The target is a PadR-family transcriptional regulator from Bacillota.

Target sequence: MPKKSIYFKFDMLILSLLKQRDCCGYEITNSIKELSDGVIDIKEGSLYPSLYKMVDKGYISSKDEYVNRKLRVYYHIEDAGKEYLEQLIKEYLL

Starting minibinder sequence: MKNWTREELIEFLTAQYKMIQALNTGASSEKDLKKIEKRIRKELATGTRDELLAQAEELHAFNRRVFFKVLGLEPQ

This is the structural model for those sequences.
Amino acid sequence: MPKKSIYFKFDMLILSLLKQRDCCGYEITNSIKELSDGVIDIKEGSLYPSLYKMVDKGYISSKDEYVNRKLRVYYHIEDAGKEYLEQLIKEYLL
Amino acid sequence: MKNWTREELIEFLTAQYKMIQALNTGASSEKDLKKIEKRIRKELATGTRDELLAQAEELHAFNRRVFFKVLGLEPQ
């Protein structure tokens, strides 16, 4: 049975971006689309359930901010999320 | 993965393509995810072990490039 570590996990991408800076949903999807040369073009129906799950687990938190008089939700990685990310990276690379 | 069986390669490719296709279409229901998986398995069913290996190695290399770009590191 091959190691499950070679399986690429979407949570790893999201958490890696948030470790660098807080992002709103658009910034997450646009960054991943750009870095994947358009191959990974995440739709709203897939992104927000993943974010909500990670909020529920305490891996990330959300904060409302006003940008140009519009409410945007920004996500921030928490210590538990950083620990989870470190485990995911360790499994994926080694 | 060079020592993986044809079945192991199919399981890897199915899981990885299903993830990407679900993300790209917004599919989240069990029905839609099952439909995506069925189509992928049908497409993979005609591949030889060596063809599936080449496909899996290419996908793995792609996944690593995306990940290391997100981290700001070069892939190994």

All structures and binding outcomes described here were predicted by computation, not measured.

## Variant 1: L23I and N63L

Modelled with the target, the L23I and N63L variant seemed to bind no differently from the starting design. Like leucine, I23 in the binder's first helix rested against target F10 and shared a backbone hydrogen bond with target K43, although it touched S46 instead of I42. In the third helix, L63 met target F8 as asparagine had. The starting sequence remained the working design.

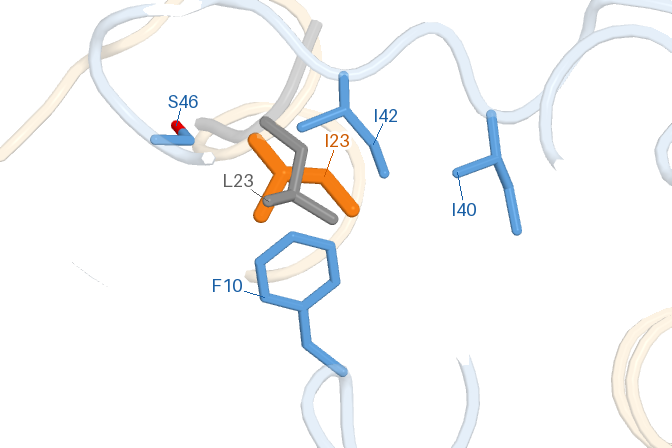
L23I beside target F10, I42 and S46, with the old side chain gray, the new one orange and target residues blue. These views use one predicted model apiece and draw its polar contacts as dashes; some don't hold up in repeat predictions, and the text doesn't count them.

## Variant 2: F12Y and N63L

Introduced together, F12Y and N63L produced a predicted gain in binding. Y12, in the first helix, kept an aromatic ring against target I6 and Y7, while L63 gave target F8 a nonpolar partner in place of an amide. Leucine plausibly suits that ring, but it had brought no gain alongside L23I, so neither mutation could be credited alone. Both entered the working design.

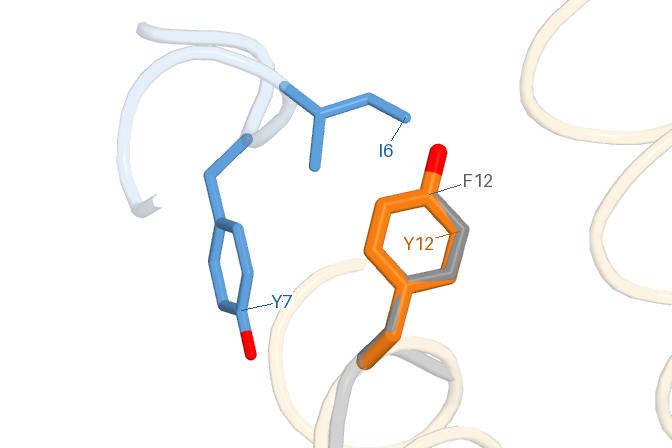
F12Y beside target I6 and Y7.

## Variant 3: R64G and F67I

The R64G and F67I pair was predicted to leave binding about unchanged. In the binder's third helix, G64 hardly reached target Y92, where arginine had rested. I67 kept target F8, M12 and L13 but lost I89 and Y92. New contacts elsewhere, including binder L71 against target S16, may have compensated. Neither mutation was kept.

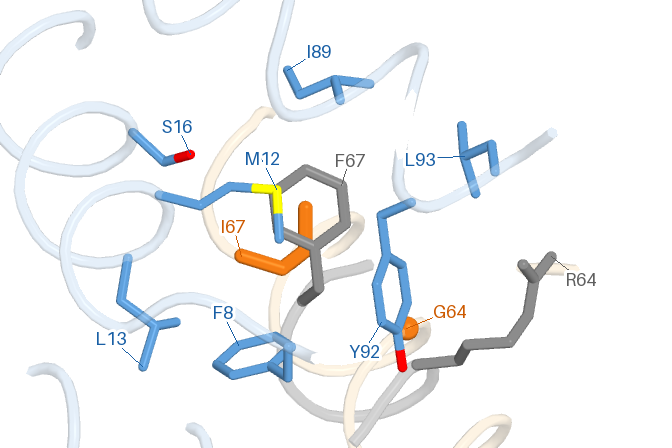
F67I and R64G near target F8, M12, L13, I89 and Y92.

## Variant 4: A15I and N24W

A15I with N24W left predicted affinity far lower. Both lay in the binder's first helix, where I15 still touched target Y7. N24 had formed hydrogen bonds to the backbone of target V39 and D41, whereas W24 merely leaned on D41. A bulky indole probably could not replace a small amide fitted to this loop, though A15I may have contributed too. The pair was dropped.

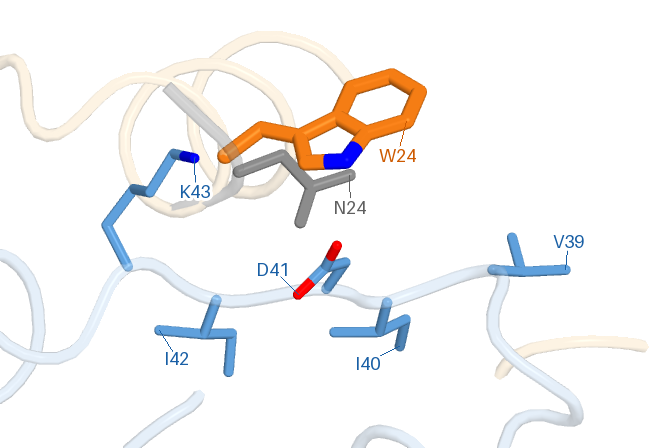
N24W beside the target loop from V39 to K43.

## Variant 5: V70A

With V70A alone, the binder outperformed the working design in predicted binding. In its third helix, valine had lain against target L13, S16, L17 and L35. Alanine retained only L17, along with the backbone hydrogen bond to target Q20. Nearby, however, binder V66 gained target L35, and binder L71 gained target S16 and I89. The smaller side chain may have let the helix settle more comfortably, and V70A was carried forward.

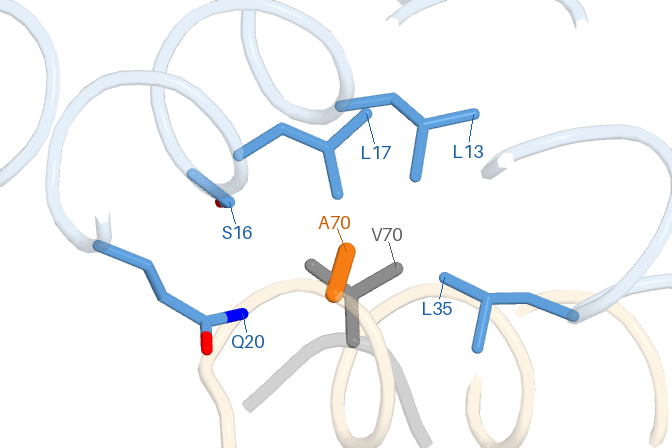
V70A among target L13, S16, L17, Q20 and L35.

## Variant 6: R64K and L73I

For R64K with L73I, computed binding was on par with that of the working design. K64 preserved the positive charge and lay against target Y92, whereas arginine had by now shifted to target L93. Binder position 73, in the loop after the third helix, made no lasting contact with either side chain. Neither mutation was adopted from this variant.

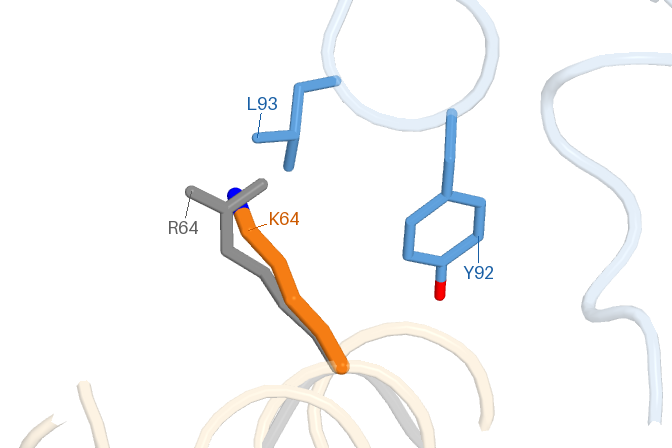
R64K beside target Y92 and L93.

## Variant 7: Q16F

The modelled Q16F variant appeared to be a far weaker binder. Glutamine in the binder's first helix had lain against target Y7 and F8, but phenylalanine held no stable contact with the target. An extra ring might seem a natural match for aromatic neighbours, yet this site probably needed a slimmer, more flexible side chain. Q16 stayed.

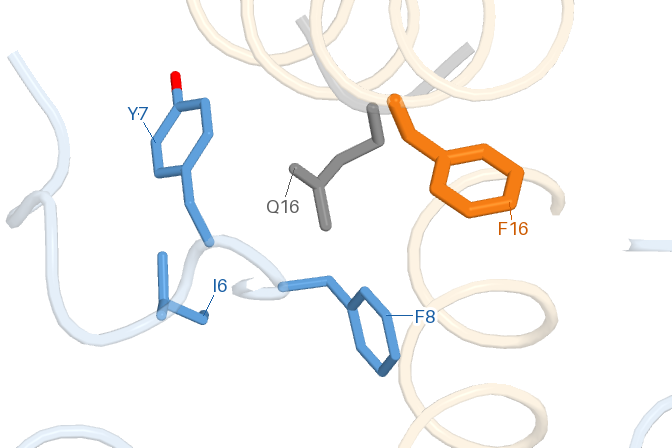
Q16F near target I6, Y7 and F8.

## Variant 8: H60N and A61R

Added to the working design, H60N and A61R produced no net change in predicted binding. In the binder's third helix, histidine had touched target I6 and Y92, while asparagine only grazed Y92. Binder position 61 had no steady partner before or after. Binder R64 regained target Y92, perhaps offsetting the loss. The pair was set aside.

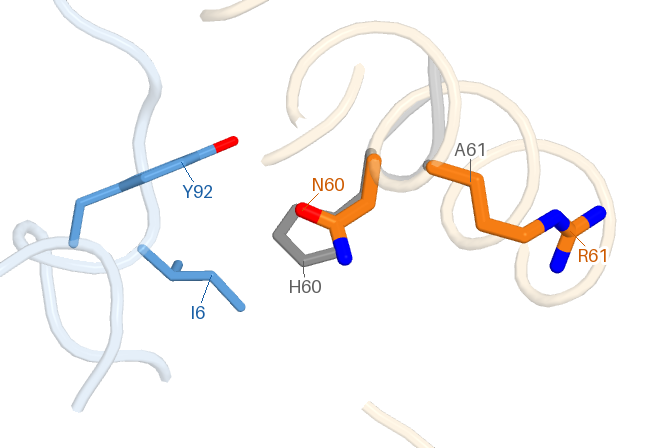
H60N and A61R with target I6 and Y92.

## Variant 9: E8D and H60N

E8D with H60N was predicted to leave binding much the same. The shorter acid in the binder's first helix still reached target P2. N60 only brushed target I6 and Y92, and binder R64 again picked up Y92. Together with the previous variant, this suggested that the histidine's contacts were replaceable. The working design did not change.

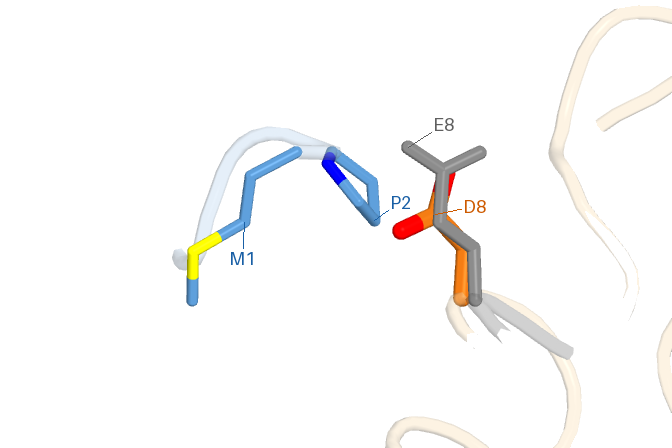
E8D beside target M1 and P2.

## Variant 10: R64K

On its own, R64K left predicted affinity about where it was. As before, the binder's side chain exchanged target L93 for Y92. Arginine and lysine both have long hydrocarbon stems that can lie against nonpolar groups, which may explain why either served. R64 was retained.

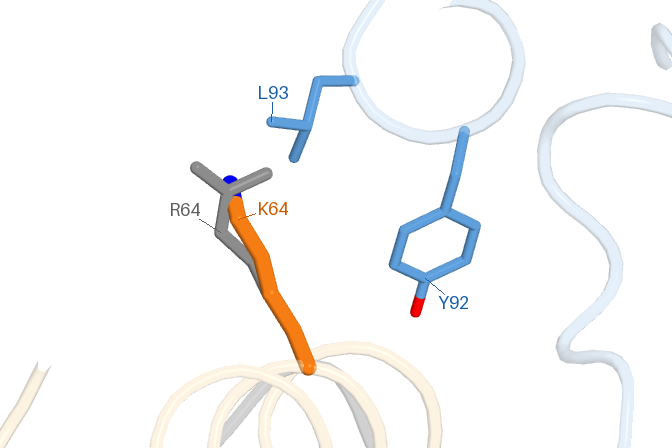
R64K with target Y92 and L93.

## Variant 11: L33I

The L33I binder performed like the working design in the predictions. Position 33 sat in the binder's second helix, and neither side chain made a persistent contact with the target. A conservative exchange away from the interface presumably had little to disturb. It was not carried forward.

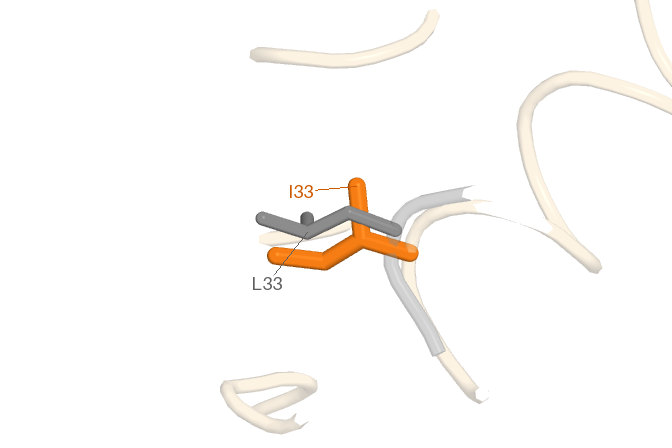
L33I, with no target residue close enough to be drawn.

## Variant 12: L23S and L63I

For L23S with L63I, predicted binding was weaker than that of the working design. S23 kept target F10 and the backbone hydrogen bond with K43, gained I42, and lost a backbone hydrogen bond to S46. I63 kept target F8 and added Y92. These contacts did not clearly explain the decline. Serine offers less nonpolar surface, and isoleucine suits helices less well than leucine, so either could have mattered. Both were discarded.

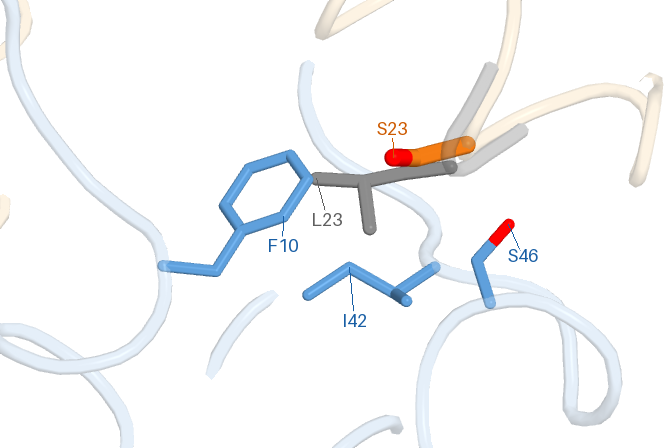
L23S beside target F10, I42 and S46.

## Variant 13: A15E

In the modelled complex, the A15E variant seemed no different as a binder. Glutamate lay against target Y7 just as alanine had, so this first-helix position apparently had room for a larger, charged group. That made N24W the likelier cause of the decline in variant 4, without clearing the branched isoleucine. A15 was left in place.

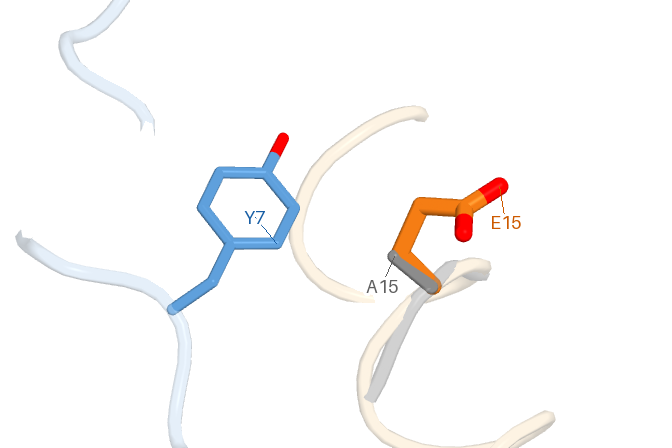
A15E beside target Y7.

## Variant 14: W4M and A70I

Introduced into the working design, W4M and A70I produced a predicted loss in binding. In the binder's opening loop, M4 kept target I6 but lost P2, which the broad tryptophan ring had also covered. I70 touched target L13, S16, L17 and L35, as valine once had. The result fitted a preference for a small residue there, although losing tryptophan could also have explained it. Neither mutation was kept.

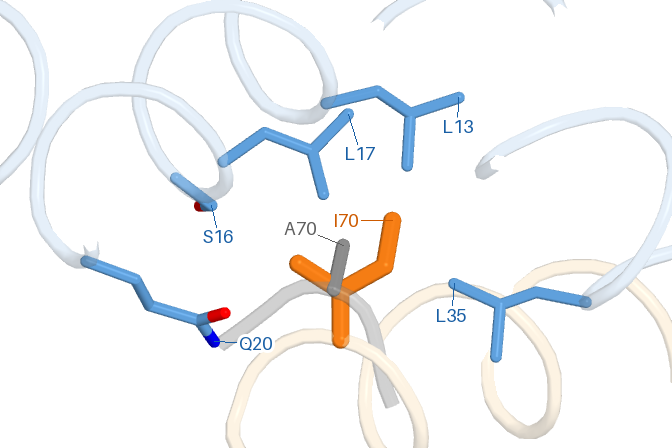
A70I among target L13, S16, L17, Q20 and L35.

## Variant 15: F67G and L73I

F67G with L73I was predicted to strengthen binding. Phenylalanine had reached from the binder's third helix to target F8, M12, I89 and Y92, whereas glycine only skimmed target M12, L13 and L93. I73 still had no steady partner. Elsewhere, binder M1, N24 and R64 gained target I6, I40 and Y92, respectively, while binder A70 lost target L17.

The contacts offered no clear explanation, though removing the ring may have eased crowding. L73I had made no evident difference alongside R64K, but F67G was never tested alone, so the gain belonged to the pair. Both joined the working design.

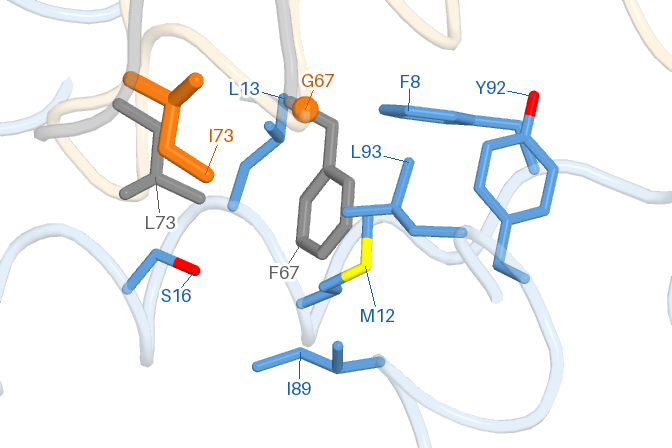
F67G and L73I with target F8, M12, L13, I89, Y92 and L93.

## Variant 16: E8Y and N24L

E8Y with N24L left computed affinity far lower. Binder E8 had touched target P2 and formed a hydrogen bond to the backbone of target M1; tyrosine did neither and scarcely reached target Y7. L24 still lay against target I40 and D41, but its side chain could not form hydrogen bonds to the V39 and D41 backbone. The backbone bond between binder L23 and target K43 also disappeared. Losing these polar links probably drove the decline, though each mutation's share was unknown. The pair was rejected.

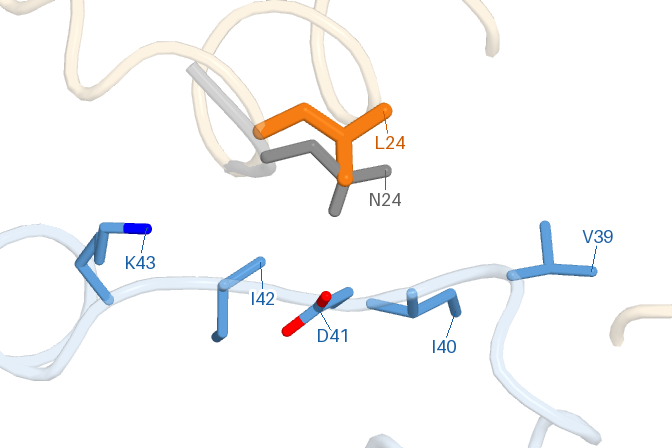
N24L beside the target loop from V39 to K43.

## The final design and what the target favors

The best design was variant 15, which carried F12Y, N63L, F67G, V70A and L73I. Its predicted binding was far better than that of the starting design, and its interface was modelled with confidence.

Final sequence: MKNWTREELIEYLTAQYKMIQALNTGASSEKDLKKIEKRIRKELATGTRDELLAQAEELHAFLRRVGFKALGIEPQ

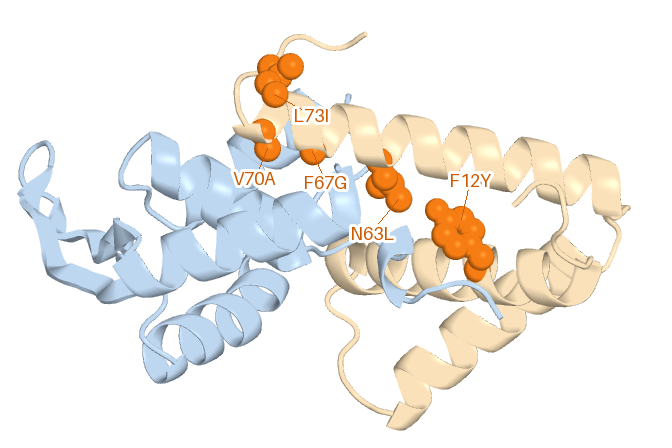
The final complex, with the target pale blue, the binder pale orange and side chains that differ from the start shown as orange spheres.

The predictions favored an interface carried mainly by the binder's first and third helices. Near the target's N-terminus, aromatic binder residues W4 and Y12 together covered target P2, I6 and Y7. Nonpolar binder residues M19 and L63 met target F8, and binder L23 met target F10. Glutamine was strongly preferred over phenylalanine at binder position 16, beside target Y7.

At the target's loop from V39 to K43, the predictions favored a small hydrogen-bonding side chain. Binder N24 supplied it, and both variants that put a hydrophobic residue there fared far worse, although each carried a second mutation. At binder position 8, either acid was tolerated, whereas tyrosine appeared in one of those large declines.

Along the third helix, binder F62, V66 and L71 supplied nonpolar contact, though none was mutated. Alanine was favored over valine at position 70, and glycine at 67 was favored in company with L73I, so filling more space did not reliably improve predicted binding. Binder positions 15, 33, 60, 61 and 64 each tolerated some substitution.

The predictions argued most directly against an aromatic ring at binder position 16 and branched bulk at 70. On the evidence of paired mutations, they also discouraged removing the amide at 24, combining L23S with L63I, and combining W4M with A70I.